# Mutating a minibinder against a DUF3768 domain-containing protein

An arginine stood out at the chosen site on this DUF3768 domain-containing protein, its charged side chain projecting from a helix near a largely hydrophobic strand. The starting binder was a 70-residue minibinder with four strands. All structures and binding changes described here were computed from modelled interfaces, not measured.

Target: MPMLAEDNFAVDFSCTTCGTIINALTGPSHCPQCQAAAPDHGFPTAEAVKIAEQNDRFRAGLLKGNASDLRGQVVVTSAVNGMGRDFLTSALMAVAGDSTFTPDNDPYGDHGFGTVTVLTVRLFWKIDLYDEQLVYGSPAPANPAVTRRVLTIMFPSDY

Starting binder: RPHRLHNVYLLDFWMRDADEEEAEAASSNGFSWAEESVDDDDDNTMYLRLYLAGGKVLIIRITKATRILQ

The binder's first strand paired with the target through backbone hydrogen bonds: N7 with target S78, Y9 with target V76, and L11 with target V74. Binder L11 and F13 both touched target L92, while binder L48 lay against that arginine, R85. Every mutation below was in the binder, and each mutant was compared with the parent, the best design up to that point.

## Y9F, L50V and I59V

Y9F, L50V and I59V together preserved predicted binding. F9 kept the backbone bond to target V76 and the packing on target S78 and N81, suggesting that the tyrosine hydroxyl was dispensable. The shorter V50 only grazed target T89, and position 59 stayed off the interface. The starting design remained the parent.

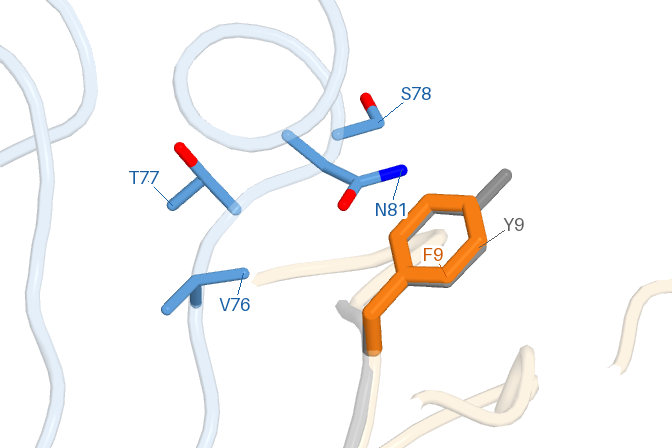
Y9F beside target V76, T77, S78 and N81, with the old side chain gray, the new one orange and target residues blue. In every panel, a dashed line is a polar contact in that particular model; the discussion ignores those that don't recur across predictions.

## L11F, E35L and V38L

In the model, L11F, E35L and V38L appeared to compromise binding. F11 met target V74, V76 and L92 as leucine had, L35 still only brushed target R85, and L38 made no lasting contact. The contacts did not explain the decline, though a rigid ring may have fitted less comfortably at position 11.

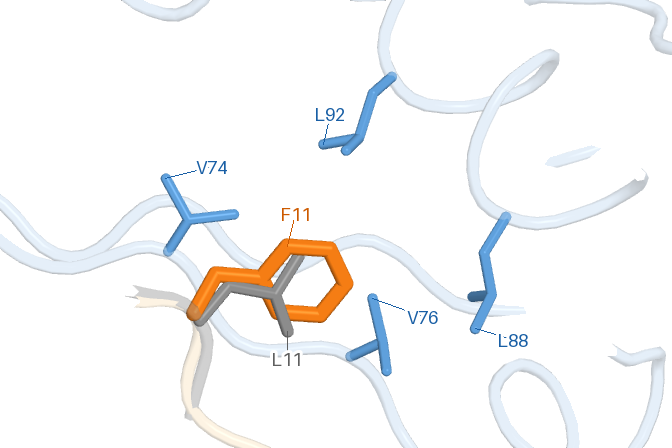
L11F with target V74, V76, L88 and L92.

## E35V, S37A and I68Q

Predicted affinity with E35V, S37A and I68Q was essentially unaltered. V35 gained packing on target T89, A37 just reached target R85, and position 68 remained out of contact. The added nonpolar contact brought no net advantage.

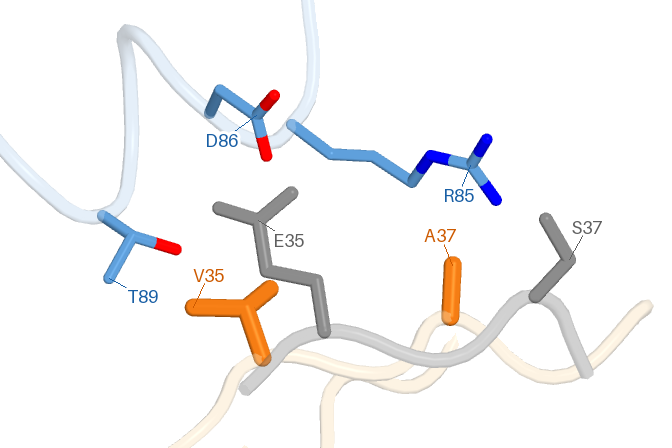
E35V and S37A near target R85, D86 and T89.

## Y9H, M15D and E35F

On this prediction, Y9H, M15D and E35F would make binding little different. H9 kept tyrosine's contacts and added hydrogen bonds to target S78 and N81. However, D15 gave up most of methionine's packing on target K64 and G65, binder F13 left target L92, and F35 found no partner. Gains and losses may have cancelled.

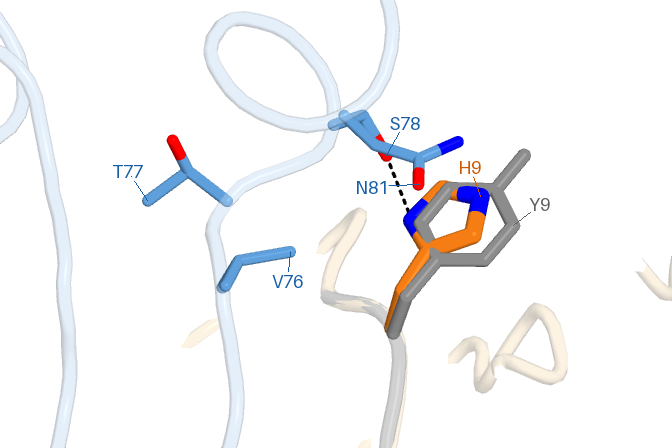
Y9H with target V76, T77, S78 and N81.

## Y9F and Q70N

Y9F and Q70N were expected to leave affinity intact. F9 again reproduced tyrosine's contacts, and the terminal position 70 had no stable contact in either form.

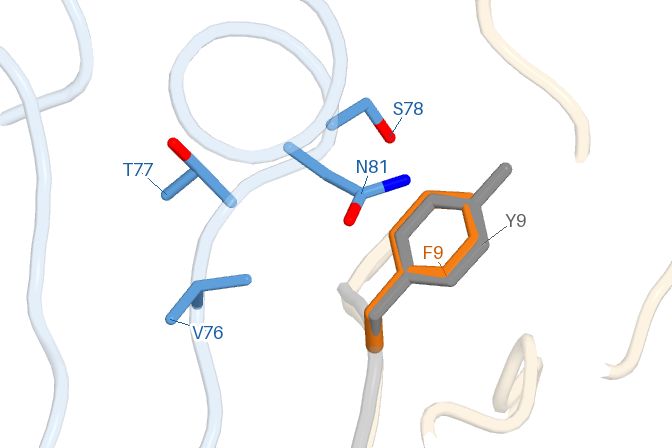
Y9F alongside target V76, T77, S78 and N81.

## N7Y and L58F

The variant with N7Y and L58F was predicted to bind worse. Y7 lost the backbone bond to target S78 and hardly touched it. F58 extended leucine's contact with target L63 to L62 and G65. Weakened strand pairing or crowding of that target loop could each have been responsible.

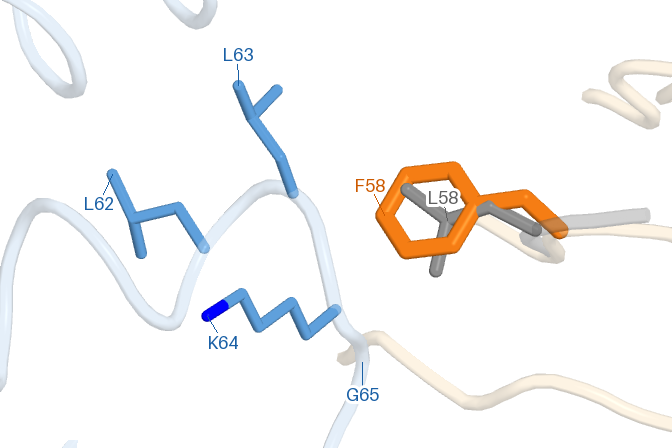
L58F against target L62, L63, K64 and G65.

## L11H and L58Q

L11H with L58Q greatly diminished predicted binding. The mutant could not be placed reliably on the target, so its contacts were unknown. The parent's L11 had rested on target V74, V76 and L92, and its L58 on target L63. Polar groups at these hydrophobic spots probably shed water without finding partners, though the two effects could not be separated.

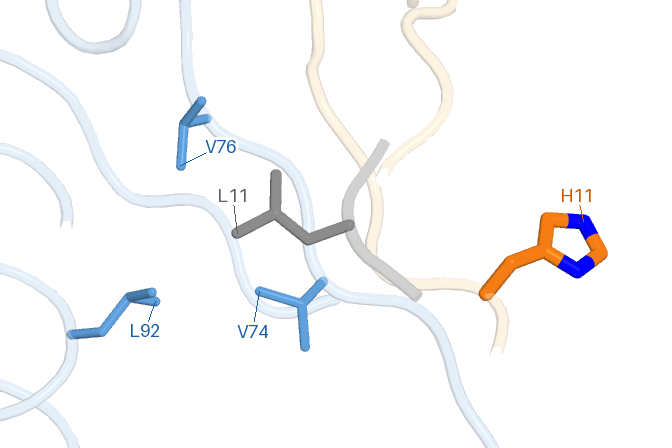
L11H laid onto the earlier design's pose, with target V74, V76 and L92.

## P2R, L48Q and L52F

By computation, P2R, L48Q and L52F appeared neutral. Q48 retained the packing on target R85 and added hydrogen bonds to its backbone and to target T89, so a polar residue seemed acceptable where it had partners. R2 stayed clear of the target, and F52, like leucine, only skimmed target L63.

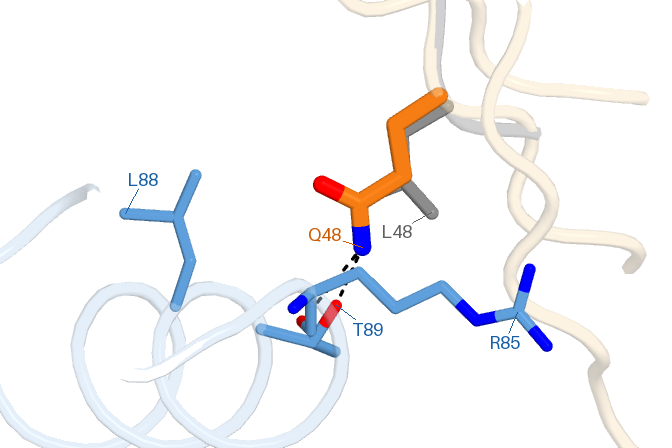
L48Q with target R85, L88 and T89.

## L5F, Y9H and W33F

Modelled affinity with L5F, Y9H and W33F was about unchanged. The pose shifted, and F5 reached target T77, T152, M154 and D158, where leucine had no steady contact. H9 added a hydrogen bond to target N81, and position 33 remained unengaged. The wider footprint did not displace the parent.

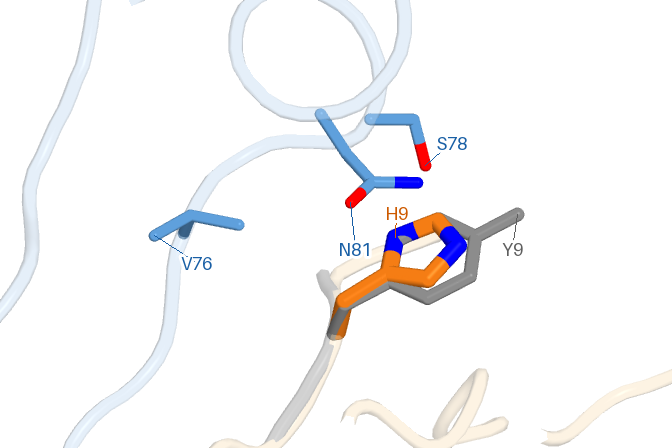
Y9H with target V76, S78 and N81.

## L11F and E35F

According to the model, L11F and E35F would make binding weaker. F11 added target L88 to leucine's contacts, while F35, like glutamate, scarcely met target R85. E35F had already appeared in a neutral mutant, whereas both L11F mutants had fallen behind. This pointed to a poor fit for the ring at position 11, despite its extra contact.

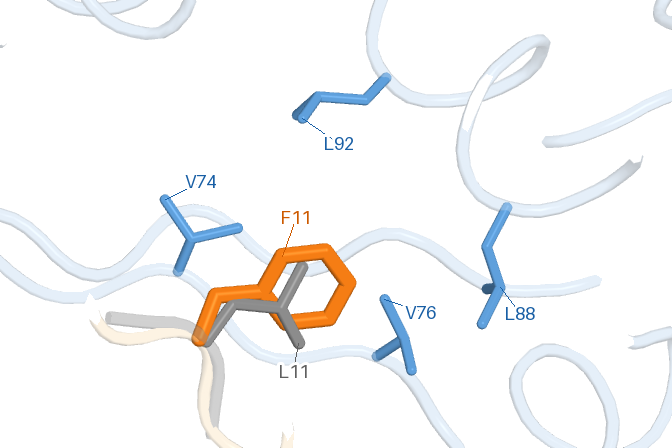
L11F among target V74, V76, L88 and L92.

## V8T and I60T

V8T and I60T were expected to lower affinity. T8 touched target V76 as well as valine's partner V75, and T60 stayed at the fringe of target L92. Binder L50 lost its packing on target T89. Both mutations put a hydroxyl near nonpolar target residues, a plausible cost, but neither was tested alone.

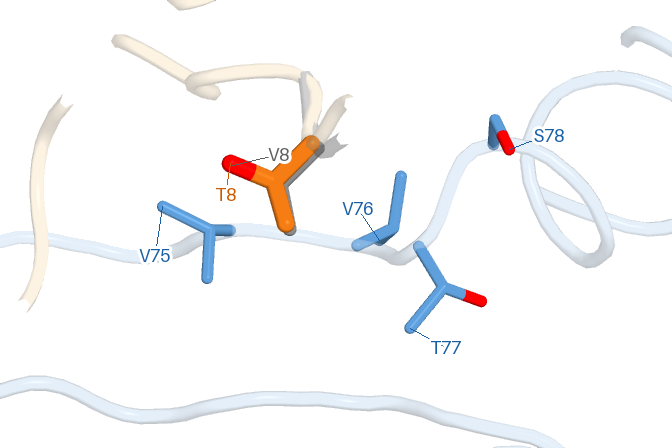
V8T with target V75, V76, T77 and S78.

## H3R, A34V and M46Y

The variant with H3R, A34V and M46Y was predicted to bind better and became the parent. None of the original residues had held a target contact. Now V34 packed on target R85 and T89, and Y46 both packed on and hydrogen-bonded to target N81, while R3 remained away. Binder F13 also gained target L63 and G65. Better coverage of the helix was a likely reason, though no single mutation could be credited.

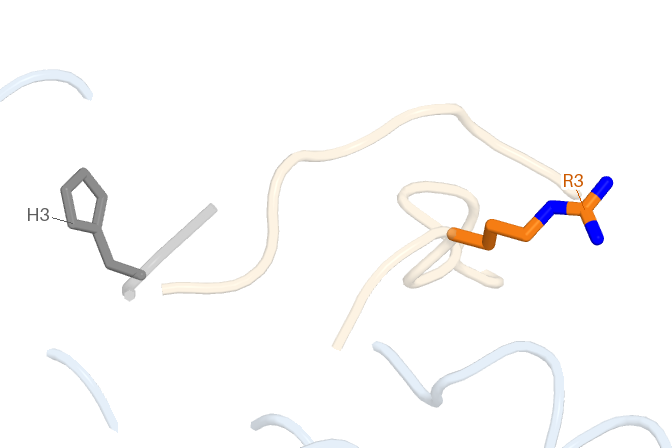
H3R, with the old binder laid onto the new pose and no target residue close enough to draw.

## N7R, M15D and L50N

N7R, M15D and L50N diminished predicted binding. R7 paired backbone to backbone with target S78, but D15 lost methionine's contact with target K64, and N50 lost leucine's light touch on target T89 and M93. Binder F13 also came away from target L63, G65 and L92. Its contact with L92 had now vanished in both M15D mutants, hinting that methionine helped to seat it.

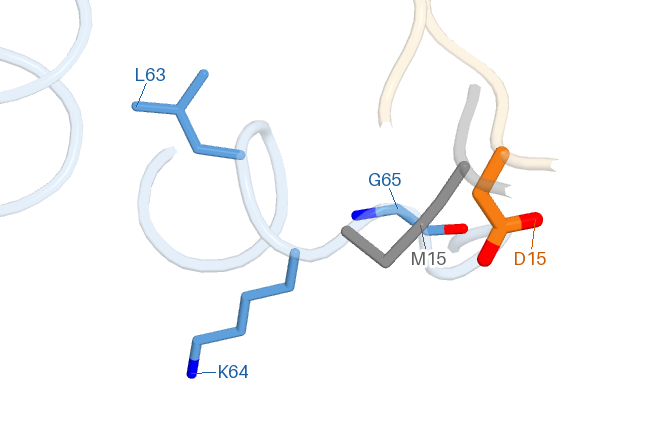
M15D beside target L63, K64 and G65.

## N7T and E35T

In the calculation, N7T and E35T appeared to boost binding, and both were carried forward. T7 exchanged a backbone hydrogen bond with target S78 for packing against it, so that bond was evidently not essential. T35 came lightly against target R85, where glutamate had no steady contact in this parent. Threonine favors strands and may have steadied both positions, but these modest contact changes did not settle the cause.

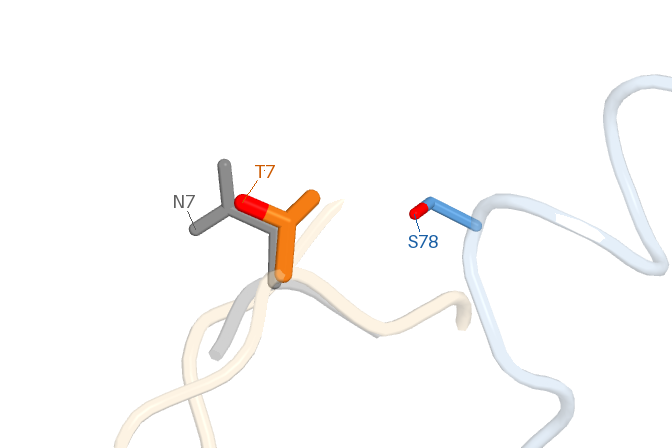
N7T next to target S78.

## W14E, E36Q and Q70N

Predicted affinity with W14E, E36Q and Q70N was compromised. Faint contacts disappeared at each position: W14 with target G65, E36 with target R85, and Q70 with target K126. Binder F13 also lost target L63. Removing a negative charge near R85 may have contributed.

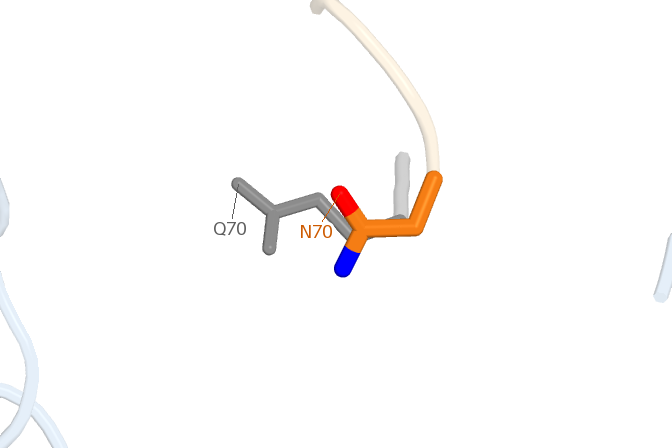
Q70N, with no target residue near enough to draw.

## R1P and Q70N

On this prediction, R1P and Q70N would leave binding much the same. Position 1 was off the interface before and after, and N70 gave up the marginal contact with target K126, which apparently mattered little.

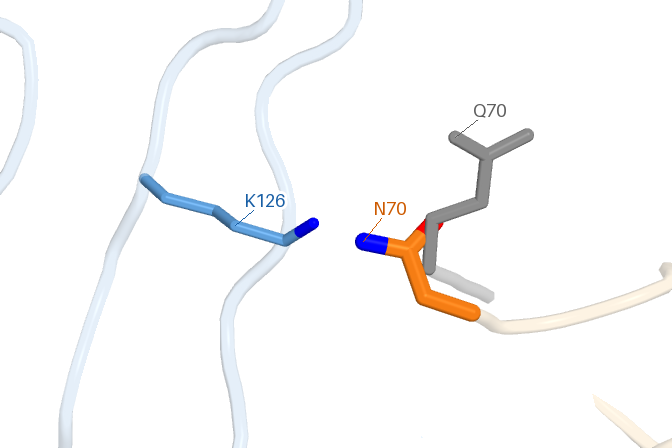
Q70N near target K126.

## Y9F, E36Q and Q70N

Y9F, E36Q and Q70N were expected to reduce affinity. F9 kept tyrosine's contacts, Q36 still brushed target R85, and N70 lost target K126. Binder F13 again left target L63, and binder T7 traded packing on target S78 for a backbone hydrogen bond. Y9F with Q70N had been neutral in the starting design, so suspicion fell on E36Q, perhaps through lost attraction to R85.

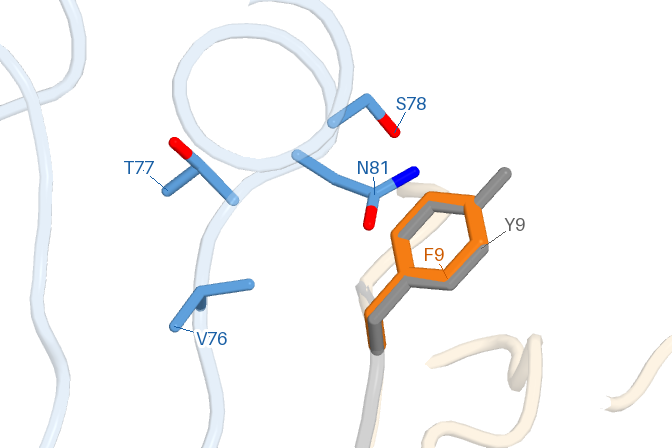
Y9F shown with target V76, T77, S78 and N81.

## The resulting design

The best design carried H3R, N7T, A34V, E35T and M46Y. It was predicted to bind better than the start, with a confidently modelled interface. That model retained the Y46 hydrogen bond to target N81 and showed another from binder R67 to target Q73, although V34 was no longer among the steady contacts.

Final binder: RPRRLHTVYLLDFWMRDADEEEAEAASSNGFSWVTESVDDDDDNTYYLRLYLAGGKVLIIRITKATRILQ

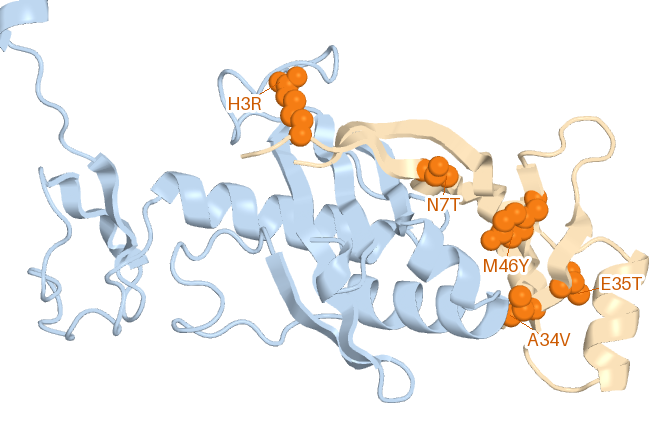
The whole final complex, with the target pale blue, the binder pale orange and side chains that differ from the start as orange spheres.

## What the target asked of a binder

The predictions favored a strand paired through binder positions 9 and 11 with target V76 and V74, with leucine at 11 and phenylalanine at 13 covering the hydrophobic patch around target V74 and L92. They also favored keeping M15 and L58 against the target loop from L63 to G65. Position 9 accepted tyrosine, phenylalanine or histidine.

Along the target helix bearing N81, R85 and T89, the preferred combination included tyrosine at binder position 46, valine at 34, threonine at 35 and the original glutamate at 36, with threonine at 7 beside target S78. Position 48 tolerated leucine or a hydrogen-bonded glutamine, and the termini seemed permissive.

The predictions disfavored mutants with rings at binder positions 11 or 58, polar replacements near the hydrophobic patch, or loss of the charge at 36. Because mutations always came in groups, these preferences remained inferences, and extra contacts alone were an unreliable guide to predicted affinity.